Side-chain swaps in a nanobody designed against ThiS

The target is the bacterial sulfur carrier protein ThiS: MEIRLNGEGREVAEGTTVADLLEEAGYAGRKVAVEVNREVVPRSRHGSQVLAAGDQVEVIHAIGGG

The starting nanobody, numbered sequentially along its chain, is the first parent: QVQLVESGGGLVQAGGSLRLSCAASGSISSLNYIGWYRQAPGKQRELVAVIFRSGSIYYADSVEGRSTISSDNAKNTVYLQLSSLKPEDTAVYYCNALTRGPEPGGEKDNYWGQGTQVTVSS

In silico complex, binder last:
Amino acid sequence: MEIRLNGEGREVAEGTTVADLLEEAGYAGRKVAVEVNREVVPRSRHGSQVLAAGDQVEVIHAIGGG
Amino acid sequence: QVQLVESGGGLVQAGGSLRLSCAASGSISSLNYIGWYRQAPGKQRELVAVIFRSGSIYYADSVEGRSTISSDNAKNTVYLQLSSLKPEDTAVYYCNALTRGPEPGGEKDNYWGQGTQVTVSS
Repeated sequence: MEIRLNGEGREVAEGTTVADLLEEAGYAGRKVAVEVNREVVPRSRHGSQVLAAGDQVEVIHAIGGG
Repeated sequence: QVQLVESGGGLVQAGGSLRLSCAASGSISSLNYIGWYRQAPGKQRELVAVIFRSGSIYYADSVEGRSTISSDNAKNTVYLQLSSLKPEDTAVYYCNALTRGPEPGGEKDNYWGQGTQVTVSS
């Protein structure tokens, strides 16, 4: 299924969580701010928030900037 | 190209409040995000609060409940209200904004202001 990460289309498996996406995209172990479909997803929900096809995901580094 | 200018920093006693302003030279409504980082001496720069283009807002755990970020798109200005200030909030506060190019894999432009010093005395 396709989602958008920081404006770019990306293929992910069905059942992919926010935490899984972050690991696949190279954010593993980094503090980040995450928005999915115009709603901030707190770190406590990263492991349980399942992505759907067409989801719009924005990620910002919480340390170092950018 | 966007220029960012911070103001509102200063010396304040613990328990006090400050309002920081970030004036942008261009429209802030087109940014992918705009917000605030801070850097204390000897520490890495850390995110404090940000407004995403959608209008949704993120606060770092360290300031949640003690800070409010807001924007005035007509004035191209973002505000950070800090309250119940603690000595550990002492840092240089930086305004940060980002735009991405219109095309996939396109250039992203990351803008930083000069910083404004906040000093909280005990």

All structures and effects described here are computed predictions, not experimental measurements.

Problem. The binder's Val50 rests on target Ile60, its Phe52 on target Glu35, Val40, Glu58 and Ile60, and its Tyr58 on target Ala33 and Val40. Do the CDR2 swaps Val50 to Phe, Phe52 to Arg and Tyr58 to Phe impair predicted binding?

Solution. Yes, severely, and no reliable complex emerges. Extra bulk and a charge beside target Ile60 may spoil the fit, though no single swap can be blamed.

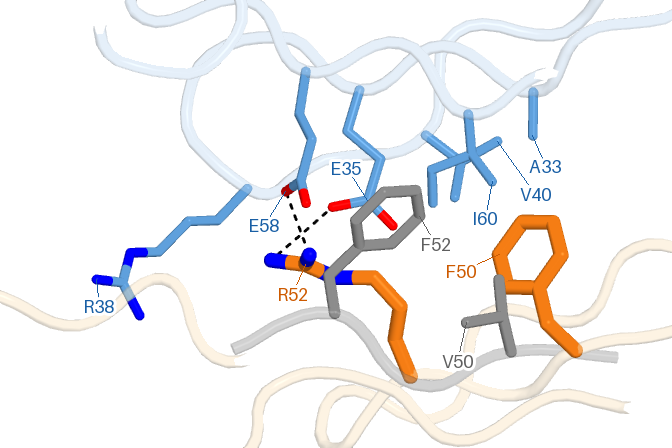
Phe52 to Arg and Val50 to Phe near target Glu35, Val40 and Ile60, with old side chains gray, new ones orange and target residues blue. The close-ups each come from a single predicted structure, whose polar contacts are dashed; the text counts only contacts that most of the models share.

Problem. In CDR1, Tyr33 lies against target Ile60 and hydrogen-bonds to the backbone of target Gly66. Binder Tyr58 covers target Ala33 and Val40, while CDR3's Gly105 grazes target Glu8. Is combining Tyr33 to Trp, Tyr58 to Leu and Gly105 to Asn harmful or helpful?

Solution. Very harmful in the prediction, which leaves the binder's placement uncertain. One possible cause is that tryptophan is larger and lacks tyrosine's hydrogen-bonding hydroxyl.

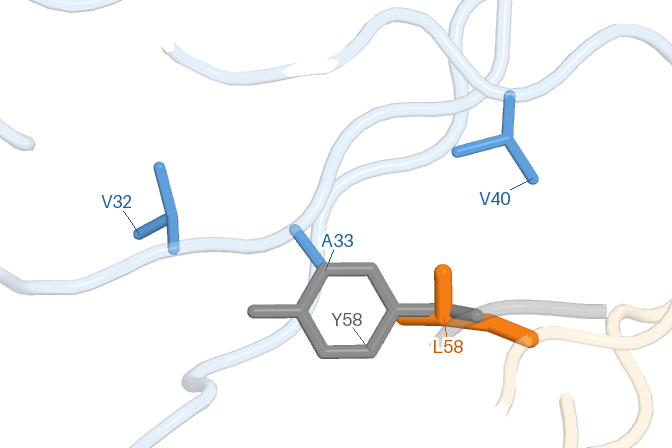
Tyr58 to Leu beside target Val32, Ala33 and Val40.

Problem. Binder Phe52 leans on target Glu35 and its neighbours, binder Ser56 hydrogen-bonds to that glutamate, and binder Asn96 has no steady contact. With Phe52 to Tyr, Ser56 to Ile and Asn96 to Ser, would modelled binding get stronger?

Solution. No, it is predicted to weaken greatly, with no dependable pose. Isoleucine's side chain cannot hydrogen-bond to a carboxylate, which may contribute.

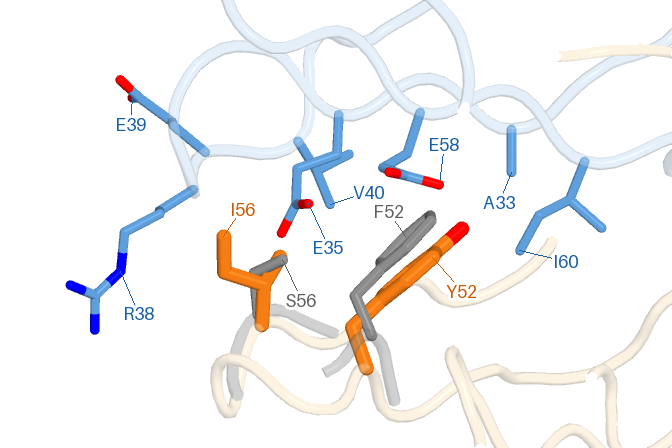
Phe52 to Tyr and Ser56 to Ile, overlaid on the parent's pose near target Glu35 and Val40.

Problem. Binder Arg100 forms a salt bridge with target Glu58 and both touches and hydrogen-bonds to target Asn6. Binder Tyr33 meets target Ile60 and Gly66, and binder Gly105 skims target Glu8. Is a variant with Tyr33 to Ile, Arg100 to Ser and Gly105 to Tyr predicted to bind less or more avidly than the parent?

Solution. Far less avidly, and its modelled contacts are unresolved. Removing a hydroxyl and a positive charge plausibly releases two anchors at once.

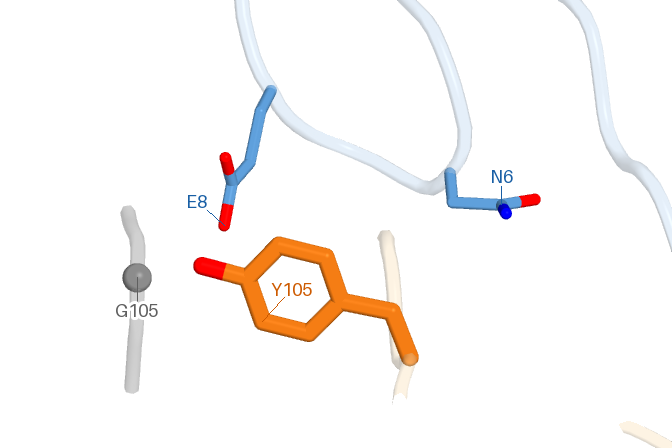
Gly105 to Tyr, overlaid on the parent's pose near target Asn6 and Glu8.

Problem. Binder Ile57 brushes target Val40, binder Tyr58 sits on target Ala33 and Val40, and binder Gly106 has no regular partner. Should we expect Ile57 to Val, Tyr58 to Arg and Gly106 to Arg to boost binding?

Solution. No, expect a steep decline, with no settled arrangement. Arginine's charge may be unwelcome on that small hydrophobic patch.

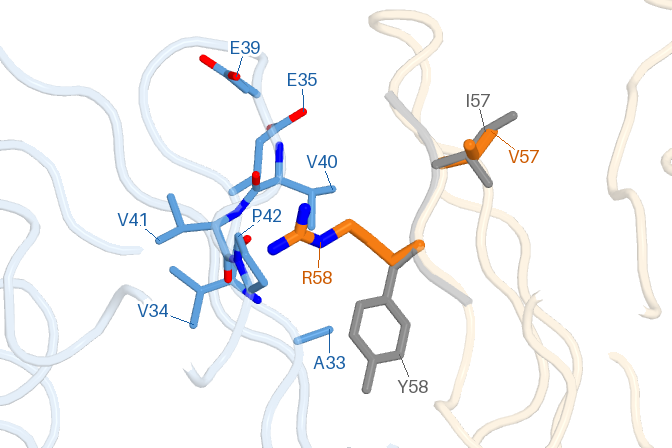
Tyr58 to Arg and Ile57 to Val, overlaid on the parent's pose near target Ala33 and Val40.

Problem. Binder Tyr58 covers that same patch, and binder Asn110 just reaches target Gly66. Suppose we might order Tyr58 to Val with Asn110 to Leu. Is predicted binding better or worse?

Solution. Much worse. Valine may cover the patch less fully, but without a trustworthy structure that remains a guess.

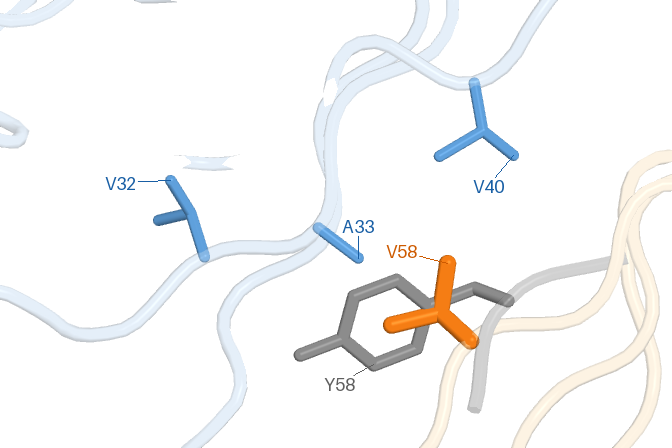
Tyr58 to Val beside target Val32, Ala33 and Val40.

Problem. Binder Ser54 hydrogen-bonds to target Glu35 and rests against target Arg38, while binder Asn96 makes no lasting contact. Do Ser54 to Leu and Asn96 to Pro impair binding?

Solution. Yes, predicted binding is impaired. Leu54 touches target Glu35, Arg38 and Gln56 and makes a backbone hydrogen bond to that arginine, but the bond to the glutamate is gone. Binder Tyr33 gains hydrogen bonds to target Asn6 and Glu58, yet binder Tyr37 and Trp112 leave target Gly65. The losses apparently outweigh the gains.

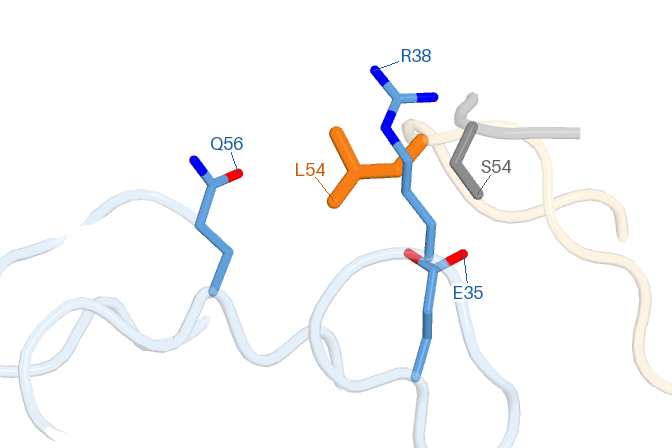
Ser54 to Leu among target Glu35, Arg38 and Gln56.

Problem. Binder Tyr33 engages target Ile60 and Gly66, while binder Ser54 and Ser56 both hydrogen-bond to target Glu35. Is combining Tyr33 to Arg, Ser54 to Thr and Ser56 to Pro harmful or helpful?

Solution. Strongly harmful, as modelled, with no clear binding mode. Threonine keeps a hydroxyl, but proline has none and may distort the loop, and arginine may replace the aromatic ring poorly.

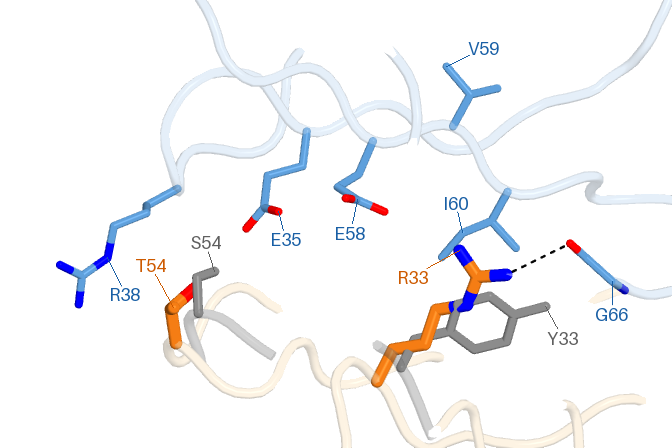
Tyr33 to Arg and Ser54 to Thr near target Glu35, Arg38, Ile60 and Gly66.

Problem. Binder Ser54 contacts target Glu35 and Arg38, and binder Arg100 holds target Asn6 and Glu58. If the binder carried Ser54 to Gly and Arg100 to Ser, would binding strengthen?

Solution. No, it is predicted to weaken. Gly54 only grazes target Arg38, and Ser100 finds no steady partner. Giving up polar links to both target glutamates is the likely cost.

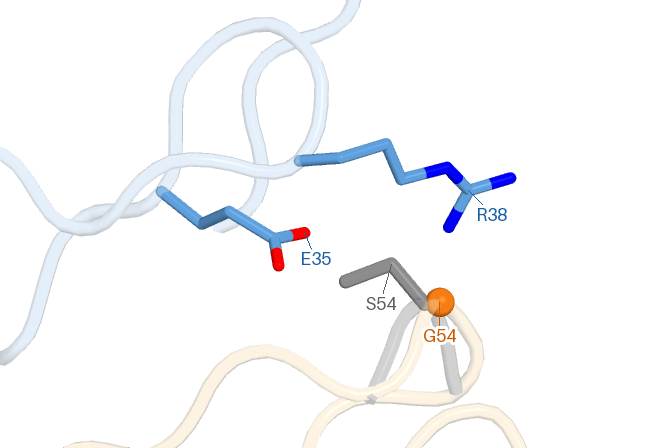
Ser54 to Gly beside target Glu35 and Arg38.

Problem. Again binder Ser54 bonds to target Glu35, binder Arg100 pairs with target Glu58, and binder Gly105 brushes target Glu8. With Ser54 to Asp, Arg100 to Leu and Gly105 to Ser, does the modelled variant bind less or more avidly?

Solution. Far less avidly, the prediction says, offering no credible pose. Adding a negative charge and removing a positive one probably suits this acidic surface badly.

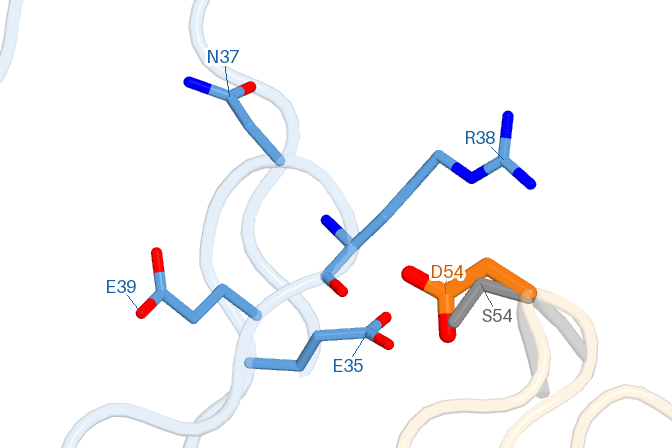
Ser54 to Asp, overlaid on the parent's pose near target Glu35 and Arg38.

Problem. Binder Phe52 spans target Glu35, Val40, Glu58 and Ile60, whereas binder Asn96 lacks a stable contact. Should we expect Phe52 to Leu and Asn96 to Tyr to boost binding?

Solution. No, expect a large decline and an ill-defined complex. Leucine may not match the ring's broad, flat surface, or the new tyrosine may crowd its neighbours.

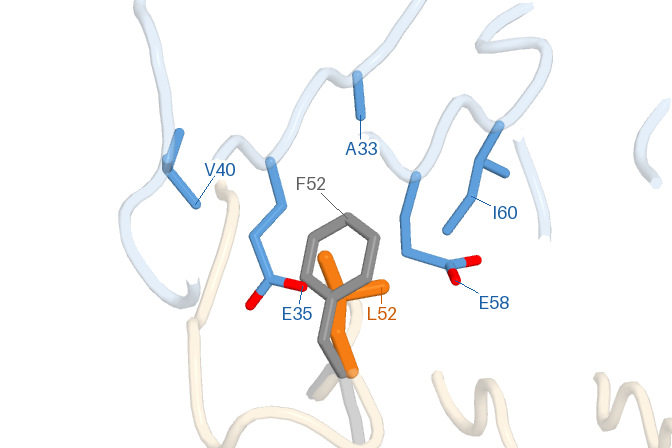
Phe52 to Leu, overlaid on the parent's pose near target Glu35, Val40, Glu58 and Ile60.

Problem. In CDR3, Asp109 has no steady target contact, and Asn110 lightly touches target Gly66. We are considering ordering Asp109 to Tyr with Asn110 to Leu. Does it bind better or worse than the parent?

Solution. Better; predicted binding improves, and this variant becomes the parent. Leu110 settles against target Gly66, while Tyr109 has no regular partner. Nonpolar contact with the target's tail may help, as may shedding a negative charge; the two are not separated here.

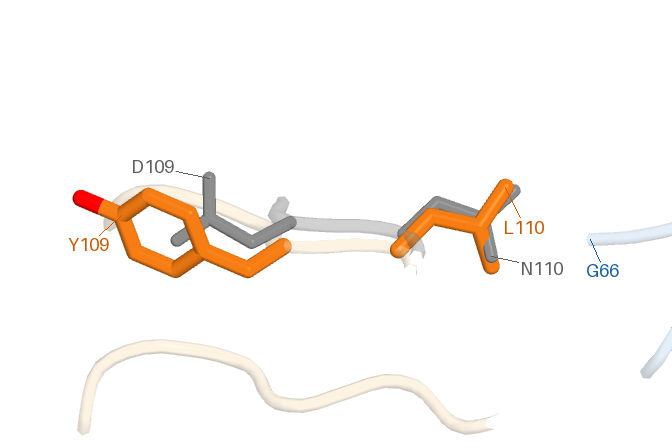
Asn110 to Leu and Asp109 to Tyr, shown with target Gly66.

Problem. Binder Arg53 makes no lasting contact, and binder Tyr58 lies on target Ala33 and Val40. Do Arg53 to Lys and Tyr58 to Val impair the new parent's binding?

Solution. Yes, predicted binding falls sharply. Val58 still meets both target residues, and binder Ser56 gains a hydrogen bond to the backbone of target Arg38. However, binder Phe52 loses target Val40, and binder Leu110 loses target Gly66. These shifts hardly explain so large a fall.

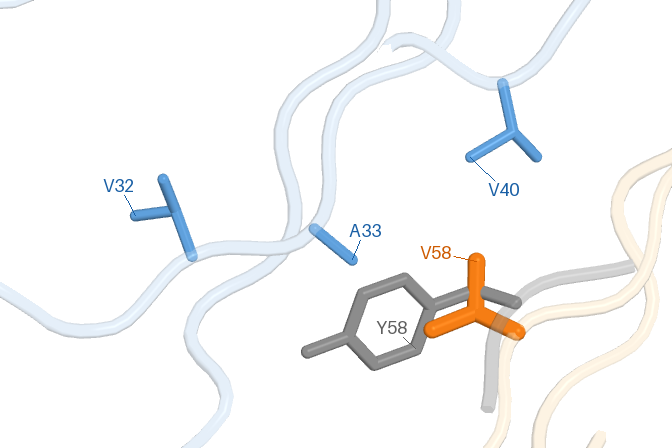
Tyr58 to Val near target Val32, Ala33 and Val40.

Problem. Binder Ser54 bonds to target Glu35, binder Arg100 meets target Asn6 and Glu58, and binder Leu110 rests on target Gly66. Is combining Ser54 to Pro, Arg100 to Asn and Leu110 to Ser harmful or helpful?

Solution. Very harmful by prediction, and the binder cannot be placed reliably. Losing a hydroxyl, a charge and a nonpolar contact together is probably too much.

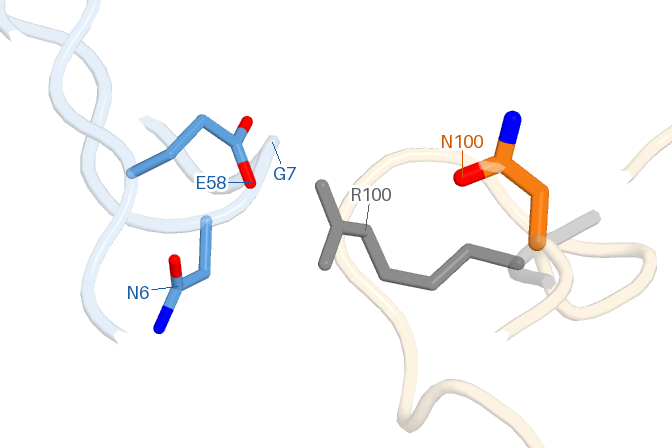
Arg100 to Asn, overlaid on the parent's pose near target Asn6, Gly7 and Glu58.

Problem. Binder Tyr58 covers target Ala33 and Val40, and binder Gly101 has no stable partner. With Tyr58 to Val and Gly101 to Ser, would binding get stronger?

Solution. No, predicted binding stays about the same, and the parent is kept. Val58 holds the same patch. Binder Tyr33 gains packing and a hydrogen bond at target Gly66, and binder Tyr37 reaches target Ala62. This may offset binder Phe52 leaving target Val40 and binder Leu110 leaving target Gly66.

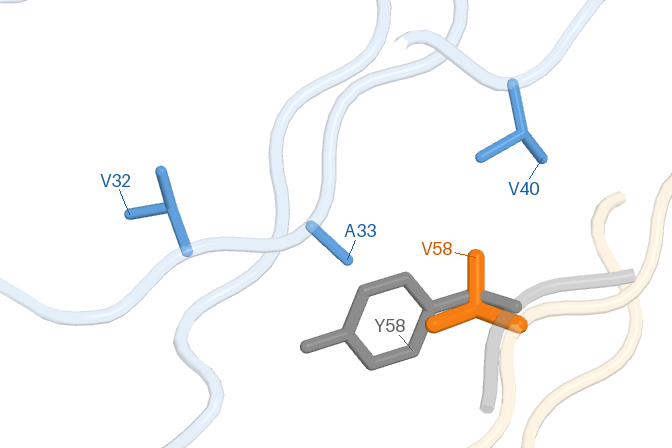
Tyr58 to Val with target Val32, Ala33 and Val40.

Problem. Neither binder Arg53 nor binder Thr99 steadily touches the target, while binder Tyr58 rests on target Ala33 and Val40. Does a variant with Arg53 to Lys, Tyr58 to Val and Thr99 to Asn bind less or more avidly than the parent?

Solution. More avidly, as predicted, and it becomes the parent. Val58 keeps the patch, and Lys53 and Asn99 have no steady contacts. Binder Tyr33 and Tyr37 again gain their contacts with target Gly66 and Ala62, and binder Leu110 leaves Gly66, but binder Phe52 now retains target Val40. Only Thr99 to Asn separates this variant from the much poorer Lys53 and Val58 pair, so it makes the difference in this setting, perhaps indirectly by shaping CDR3.

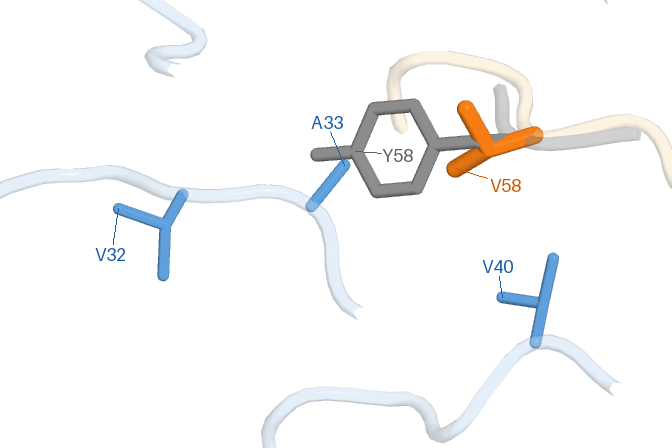
Tyr58 to Val next to target Val32, Ala33 and Val40.

Problem. Binder Phe52 still spans target Glu35, Val40, Glu58 and Ile60, and binder Ser54 meets target Glu35 and Arg38. Should we expect Phe52 to Met and Ser54 to Asp to boost binding?

Solution. No, expect a sharp decline, with no convincing pose. Aspartate probably repels target Glu35, and flexible methionine may substitute poorly for a rigid ring.

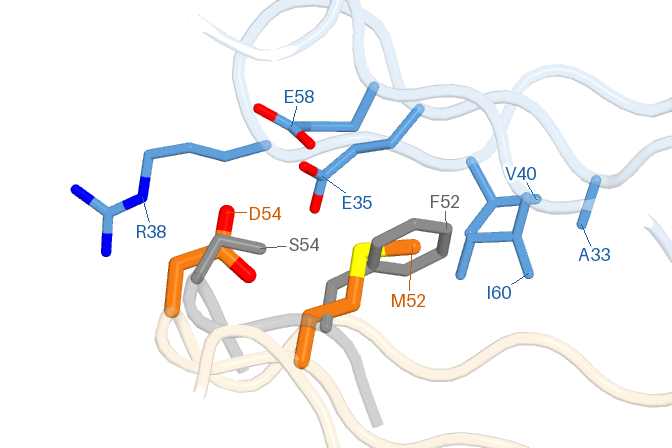
Phe52 to Met and Ser54 to Asp, overlaid on the parent's pose near target Glu35, Arg38 and Ile60.

Problem. Binder Phe52 occupies that same surface, and binder Arg100 bonds to target Asn6 and Glu58. Before ordering Phe52 to Asn with Arg100 to Tyr, should we predict better or worse binding?

Solution. Far worse, and the computed geometry is unreliable. The likely reason is the joint loss of aromatic packing and the salt bridge.

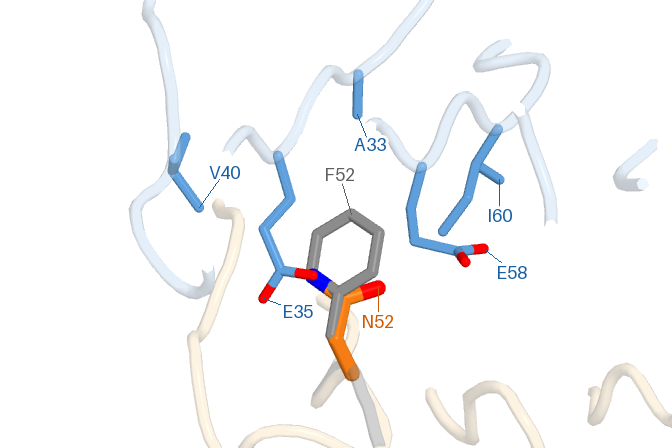
Phe52 to Asn, overlaid on the parent's pose near target Glu35, Val40, Glu58 and Ile60.

The best design carries Arg53 to Lys, Tyr58 to Val, Thr99 to Asn, Asp109 to Tyr and Asn110 to Leu. It is predicted to bind far better than the start, with moderate confidence in its interface.

Its sequence is: QVQLVESGGGLVQAGGSLRLSCAASGSISSLNYIGWYRQAPGKQRELVAVIFKSGSIVYADSVEGRSTISSDNAKNTVYLQLSSLKPEDTAVYYCNALNRGPEPGGEKYLYWGQGTQVTVSS

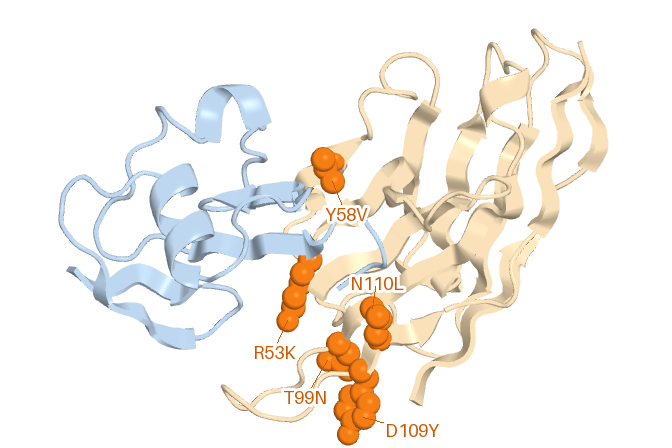
The final complex, with the target pale blue, the binder pale orange and side chains that differ from the start as orange spheres.

What does ThiS want from a binder? The predictions favor keeping binder Phe52 over target Val40 and Ile60, the small hydroxyls of binder Ser54 and Ser56 at target Glu35, the positive charge of binder Arg100 at target Glu58, and the ring and hydroxyl of binder Tyr33 at target Ile60 and Gly66. Every variant altering these positions fares worse, although none is a single swap.

The target's tail, from His61 onward, is held in the model by the unchanged framework: Tyr37, Gln44, Glu46 and Trp112, plus backbone hydrogen bonds from Arg45 and Leu47. Nonpolar binder Leu110 joins them, ending up on target Gly65. Binder position 58 can cover target Ala33 and Val40 with tyrosine or, depending on CDR3, valine; Asn99 is favored alongside that valine despite having no steady contact.

The predictions argue against aspartate or proline at the binder serines facing target Glu35, arginine on the hydrophobic contacts, and giving up the binder's ring at 52 or its salt bridge at 100.